A phenylalanine stood out in this site on a bacterial low molecular weight phosphatase family protein: the starting design, a 72-residue helical minibinder, met both its side chain and its backbone. All structures and binding effects described here were computed rather than measured, so they may be mistaken.

Target sequence: MKNLLFLCTGNYYRSRFCELYFNHHAQQRDLSWRADSRGLAPDITVFRNPGPLSPYSLEALQALGIRSDEKPRRPLTVYPADFLAADRIIALSRREHEPMLKAYFPSYEARVEYWEVGDIAIESPAEAVRKMIGLTEQLLSEIQTGESVEG

Starting binder: QLTEDEEKLLKLMNDRGNKFLKWLIKRILKDNGLDDSNDDKELIKSFVKFLSKYIDKGLTVEEAFQKIIEGI

Predicted structure:
Amino acid sequence: MKNLLFLCTGNYYRSRFCELYFNHHAQQRDLSWRADSRGLAPDITVFRNPGPLSPYSLEALQALGIRSDEKPRRPLTVYPADFLAADRIIALSRREHEPMLKAYFPSYEARVEYWEVGDIAIESPAEAVRKMIGLTEQLLSEIQTGESVEG
Amino acid sequence: QLTEDEEKLLKLMNDRGNKFLKWLIKRILKDNGLDDSNDDKELIKSFVKFLSKYIDKGLTVEEAFQKIIEGI
């Protein structure tokens, strides 16, 4: 079993959508990968999120027929152990997350791959979800090809 | 002098963690082509301008702020 780590700032919206989308489809395709997610913010409680999972993520997953747990976990801040446990690490926005990695986790920044999915101040939820689906599907296909013994 | 909405936002920023939220607000303003002043009053004035499109649609300044912050 290989571990994929998604990172965004608050671990409430973007990285949670990617984690849940990936895990649903990785299970359906019987892949040997599992995703988790964390937030790069030093103290995620400053966001005072009203729930454990953003309505933008929940509504998008529901529209895709992907069921979340009845009691999803709350957002979690990333720790060094999370980086060490991951085989592959993806931060959702280079513009936003590269500076945070340089500042807070310089020892791990070289291991991080970057996408460019903007937060709600930059991109609508519909646009961001469409990007996350496309990028995650490309990743799933790449992993599925790599796990095939014979094409 | 700050408007009532600007005072509410400055209080929200200070109550929740001034340093990190200030950094986030500056990034949001810069990415949207708005003034990202190091002065807290000017920064908040710029951020209220950014939020005005949500306020004009019926959100309170607190609701608009929370909407943006929750999407980060």

## Trial 1: I69L

The predicted effect of I69L was positive, and it became the incumbent. In the binder's fourth helix, both isoleucine and leucine rested against target Phe47, so the contacts alone did not explain the gain. Leucine branches farther from the backbone and generally suits a helix better, which may have helped.

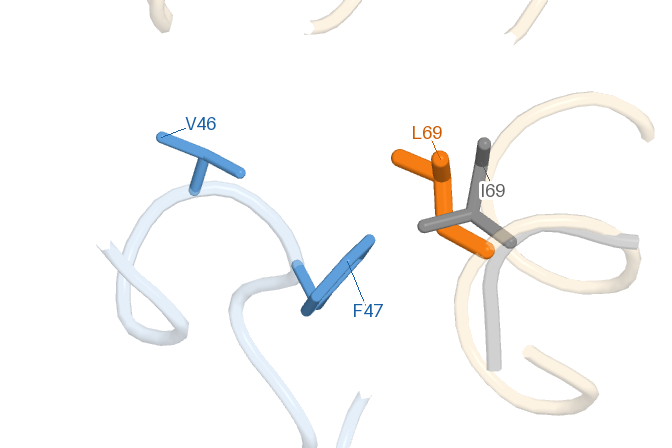
I69L beside target Val46 and Phe47, with the old side chain gray, the new one orange and target residues blue. Each close-up shows one of several predicted models, with close polar atoms joined by dashes; the discussion ignores those that don't recur across predictions.

## Trial 2: L24Q

L24Q had a positive predicted effect and was kept. Binder Leu24, in the second helix, had only grazed target Phe47, while glutamine brushed target Glu96 and Met100.

Elsewhere, binder Leu21 reached target Val46 and binder Trp23 reached target Pro99 and Tyr104, although binder Ile72 left target Asp119. The benefit may have come from how the helix settled.

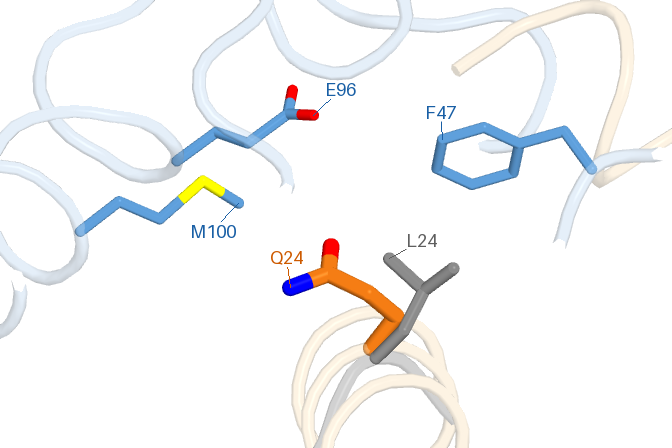
L24Q with target Phe47, Glu96 and Met100.

## Trial 3: Q66N

For Q66N, the predicted effect was strongly negative. Binder Gln66, in the fourth helix, had hydrogen-bonded to the backbone of target Phe47 and Arg48, whereas asparagine held no lasting contact. It carries the same amide on a chain one carbon shorter, so it probably could not reach. Glutamine stayed.

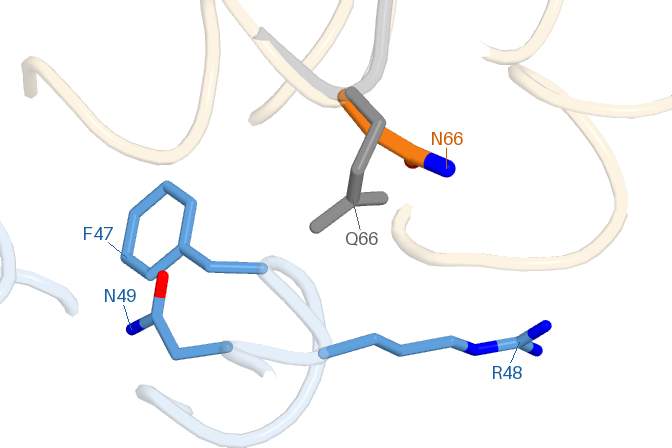
Q66N with target Phe47, Arg48 and Asn49.

## Trial 4: I28W

I28W was rejected for a strongly negative predicted effect. Tryptophan preserved this second-helix position's contact with target Ala121 and added a hydrogen bond to target Asp119, while further hydrogen bonds appeared elsewhere.

However, binder Leu21 and Trp23 lost the packing gained in trial 2. The bulky ring plausibly shifted the helix, at a cost the new bonds did not repay.

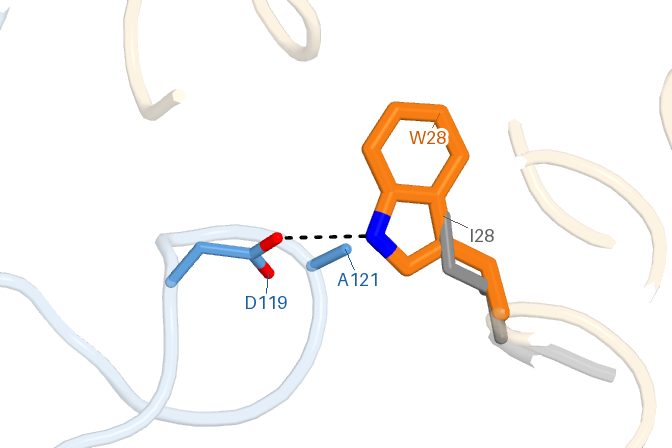
I28W with target Asp119 and Ala121.

## Trial 5: W23Y/K67E

Together, W23Y/K67E gave a positive predicted effect, and both were carried forward. In the second helix, binder Trp23 had lain against target Pro99, Met100 and Tyr104, while tyrosine only skimmed the first two. Binder position 67, in the fourth helix, hydrogen-bonded to target Tyr56 as either lysine or glutamate. Binder Leu21 lost target Val46.

These lighter contacts did not explain the improvement, and neither edit was tested alone.

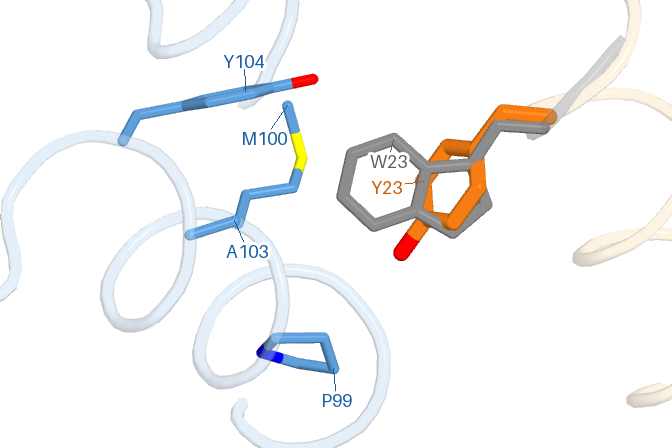
W23Y with target Pro99, Met100, Ala103 and Tyr104.

## Trial 6: L69K

The predicted effect of L69K was strongly negative, so leucine remained. Binder Leu69 had leaned on target Phe47, but the lysine variant could not be placed reliably on the target. Its contacts were therefore unknown, though burying a charge at a hydrophobic contact was a likely problem.

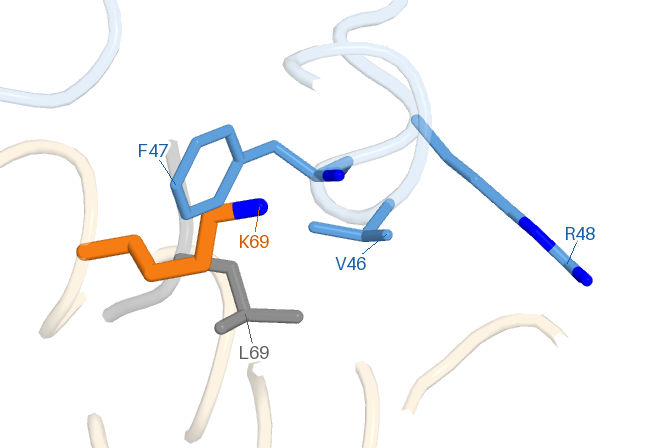
L69K, overlaid on the earlier design's pose, with target Val46, Phe47 and Arg48.

## Trial 7: N18S

N18S was predicted to be about neutral and was not adopted. Neither asparagine nor serine at this second-helix position engaged the target consistently, so there was apparently little to gain or lose.

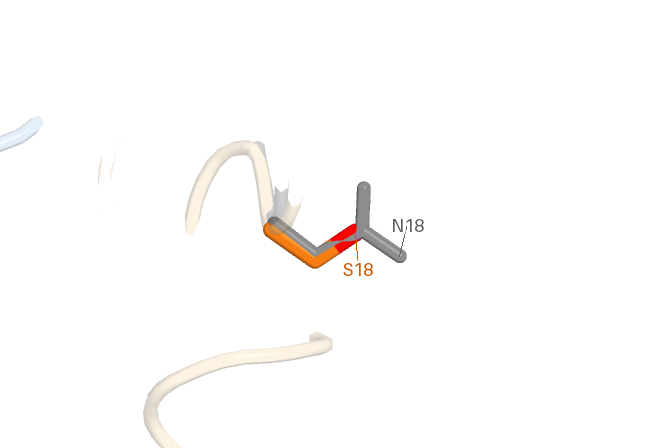
N18S, with no target residue near enough to draw.

## Trial 8: Y54F

Y54F left the prediction essentially unchanged, and the incumbent stood. Binder Tyr54, in the third helix, lightly touched target Ala121, and phenylalanine was similarly marginal against target Ile120. The hydroxyl seemed to matter little.

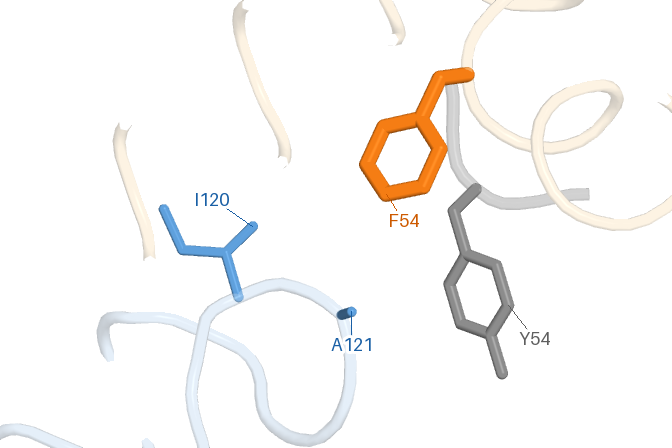
Y54F with target Ile120 and Ala121.

## Trial 9: R16Y/K41D/S52Q

R16Y/K41D/S52Q had a negative predicted effect and was dropped. Binder Arg16, in the first helix, had lain against target Arg48 despite their shared positive charge. Tyrosine kept that contact without the charge, while binder Phe20 gained target Tyr104 and binder Leu21 regained target Val46.

Binder positions 41 and 52, in the third helix, had no stable contact before or after. The contacts offered no clear reason for the loss, and this trial alone could not assign it to one edit.

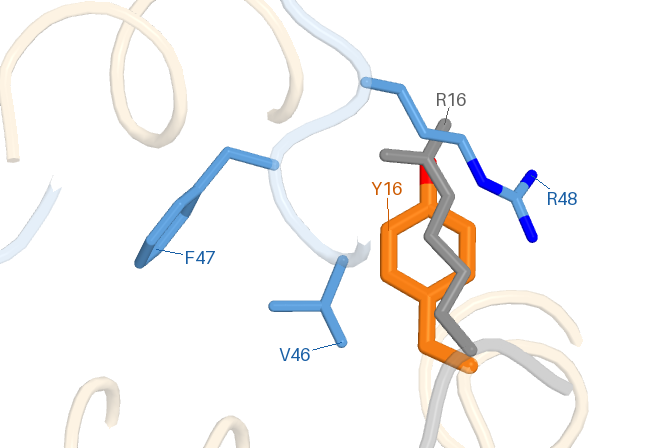
R16Y with target Val46, Phe47 and Arg48.

## Trial 10: N18S/Y54F

Combined as N18S/Y54F, these edits again had a roughly neutral predicted effect, and neither was kept. Binder position 18 still had no partner, and position 54 lost its faint touch on target Ala121. Pairing them revealed no hidden benefit.

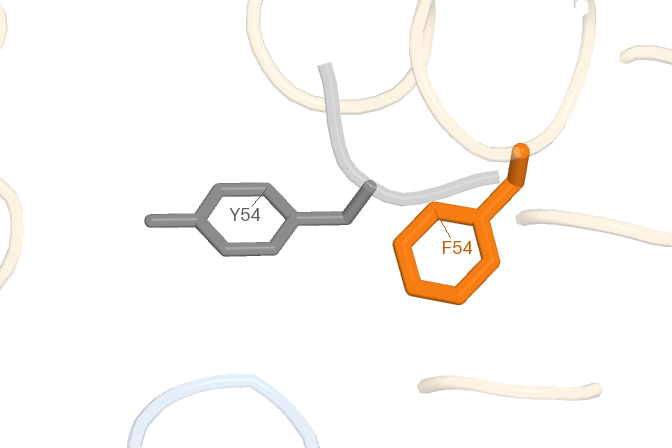
Y54F, with the old binder overlaid on the new pose and no target residue near enough to draw.

## Trial 11: Q1N

Q1N made no appreciable predicted difference, leaving the incumbent in place. The binder's first residue sat in a loop without a lasting target contact in either form. The same shortening had been costly at binder position 66, presumably because that amide had partners to reach.

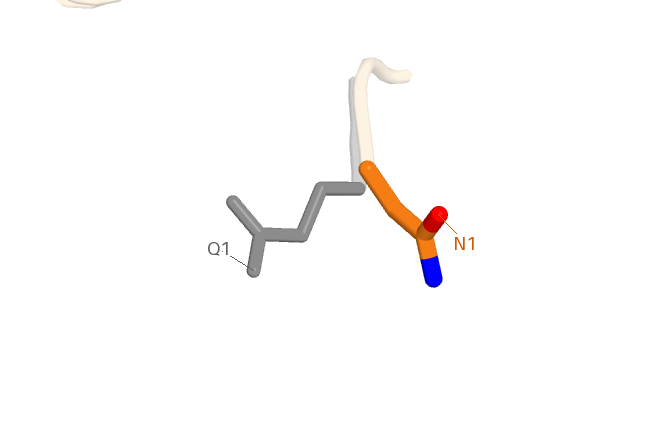
Q1N, with no target residue within drawing range.

## Trial 12: E70Y/I72Q

With E70Y/I72Q, the predicted effect was strongly negative, and both edits were discarded. Binder position 70, in the fourth helix, still lay against target Tyr12 and Pro50. At the binder's tail, Ile72 had nestled against target Thr9 and Phe47, with its backbone hydrogen-bonded to target Arg14.

Glutamine retained that packing and also touched target Gly10, but its backbone bonded instead to target Thr9, Gly10 and Asp119. Binder Arg27 lost its salt bridge to target Asp119. That loss, or the cost of burying a polar side chain, may have been responsible, but the edits were not separated.

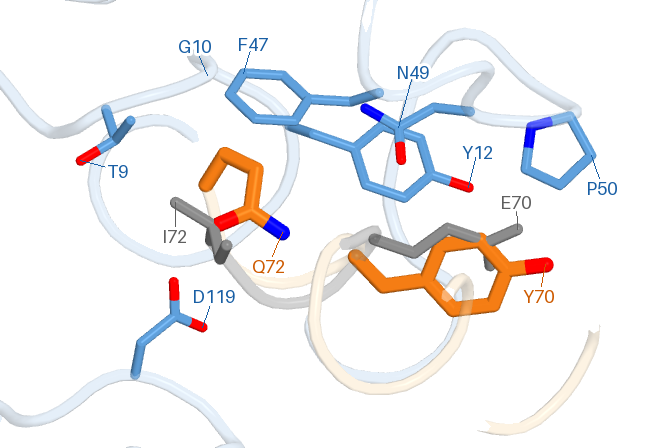
E70Y/I72Q with target Thr9, Gly10, Tyr12, Phe47, Asn49, Pro50 and Asp119.

## Trial 13: R16Y

On its own, R16Y had a negative predicted effect, so arginine stayed. The contacts changed as in trial 9: tyrosine lay against target Arg48, and binder Phe20 and Leu21 picked up target Tyr104 and Val46, respectively.

This edit could thus account for the earlier loss. Arginines can stack despite their like charges, which might be why removing an apparent repulsion did not help.

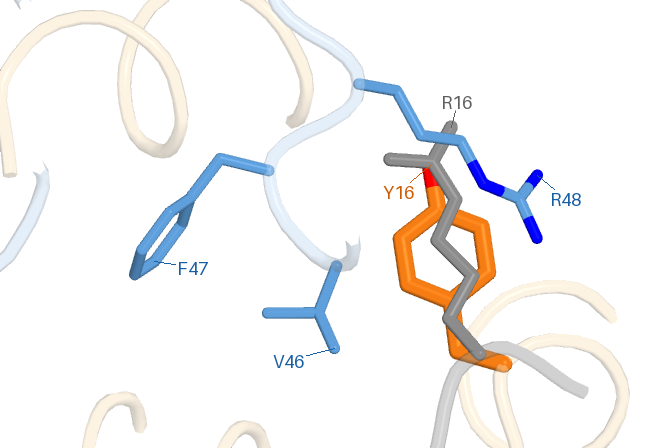
R16Y beside target Val46, Phe47 and Arg48.

## Trial 14: N14R/D31E/L69M

A positive predicted effect made N14R/D31E/L69M the incumbent. Binder position 14, in the first helix, had no persistent target contact either way. In the second helix, binder Glu31 met target Arg95 and Ile122 as aspartate had, and binder Met69 took over leucine's contact with target Phe47.

Glutamate's longer reach toward a positive charge, or methionine's flexible fit against a ring, could have helped. With the partners unchanged and no edit isolated, the cause remained open.

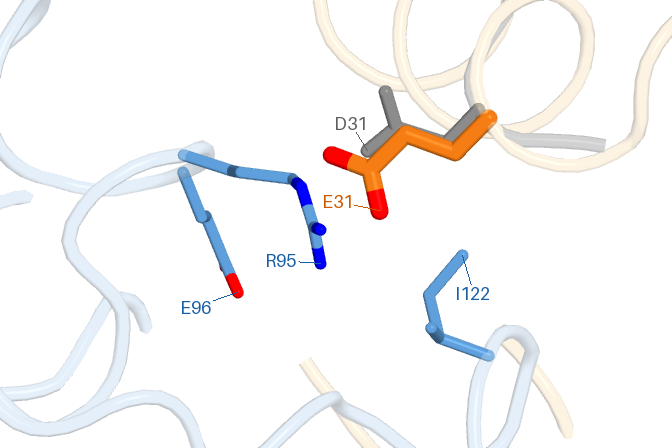
D31E with target Arg95, Glu96 and Ile122.

## Trial 15: R16Y/M69L/E70N

The predicted effect of R16Y/M69L/E70N was negative, and the incumbent held. By now binder Arg16 hydrogen-bonded to the backbone of target Val46, and tyrosine lost that bond while packing against target Val46 and Arg48. Binder Leu69 still met target Phe47. Binder Asn70 kept target Tyr12 but traded target Pro50 for a hydrogen bond to target Asn49.

Binder Phe20 exchanged target Val46 for Tyr104. A new salt bridge from binder Glu31 to target Arg95 and a backbone bond from binder Gly71 to target Ile120 did not rescue the variant. R16Y was a likely contributor, given trial 13.

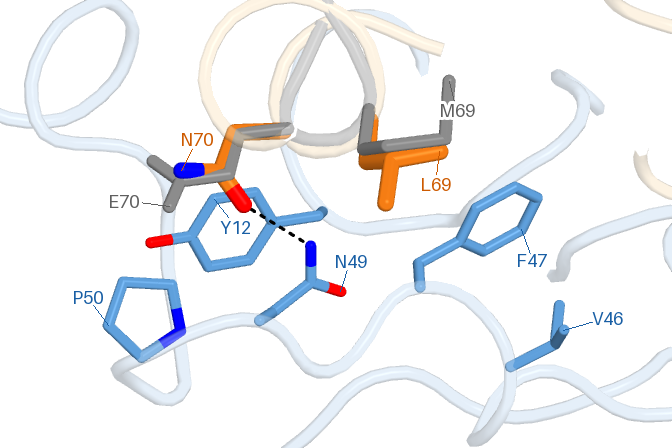
M69L/E70N with target Tyr12, Val46, Phe47, Asn49 and Pro50.

## Trial 16: R16Y/E42I/E70N

R16Y/E42I/E70N produced a negative predicted effect and was not retained. Binder Tyr16 hydrogen-bonded to target Arg48 but lacked arginine's bond to the target Val46 backbone. Binder Asn70 again swapped target Pro50 for Asn49, and binder Phe20 gained target Tyr104. Binder position 42, in the third helix, had no regular contact in either form.

R16Y was again a suspect, and E70N could not be judged because it never appeared without that edit.

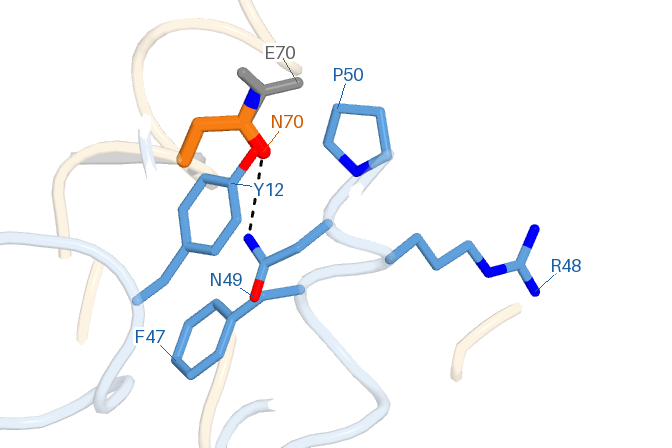
E70N with target Tyr12, Phe47, Arg48, Asn49 and Pro50.

## The resulting design

The best design came from trial 14 and carried N14R/W23Y/L24Q/D31E/K67E/I69M relative to the start. Their combined predicted effect was strongly positive, and the interface was modelled with confidence.

Final binder: QLTEDEEKLLKLMRDRGNKFLKYQIKRILKENGLDDSNDDKELIKSFVKFLSKYIDKGLTVEEAFQEIMEGI

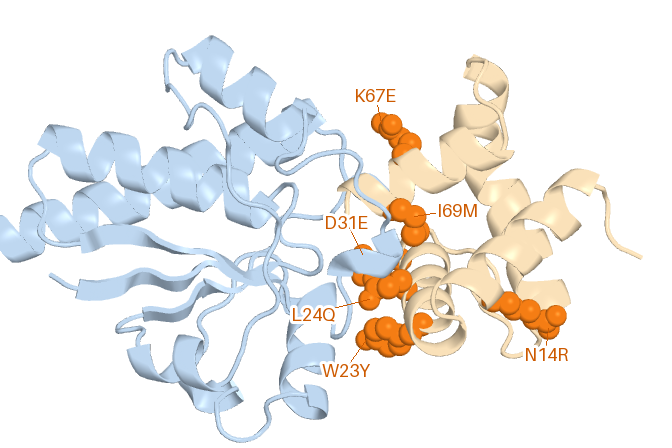
The whole final complex, with the target pale blue, the binder pale orange and side chains that differ from the start as orange spheres.

The predictions favored a hydrophobic side chain at binder position 69 against target Phe47: leucine improved on isoleucine, and methionine featured in the best design. They also favored glutamine at binder position 66, long enough to reach the target backbone, and arginine over tyrosine at 16. Binder Phe20, never edited, covered a hydrophobic patch formed by target Ala41, Pro42, Val46, Phe47 and Met100.

Across the site, the favored design placed binder Ile28 against target Ala121, binder Arg27 in salt bridges with target Glu96 and Asp119, and binder Glu31 beside target Arg95. It kept binder Glu70 on target Tyr12 and Pro50, and binder Ile72 on target Thr9 and Phe47.

On the binder, the predictions argued against lysine at 69, a shorter amide at 66, a bulky ring at 28 and the E70Y/I72Q pair. They generally favored preserving the existing fit over variants that added hydrogen bonds at its expense.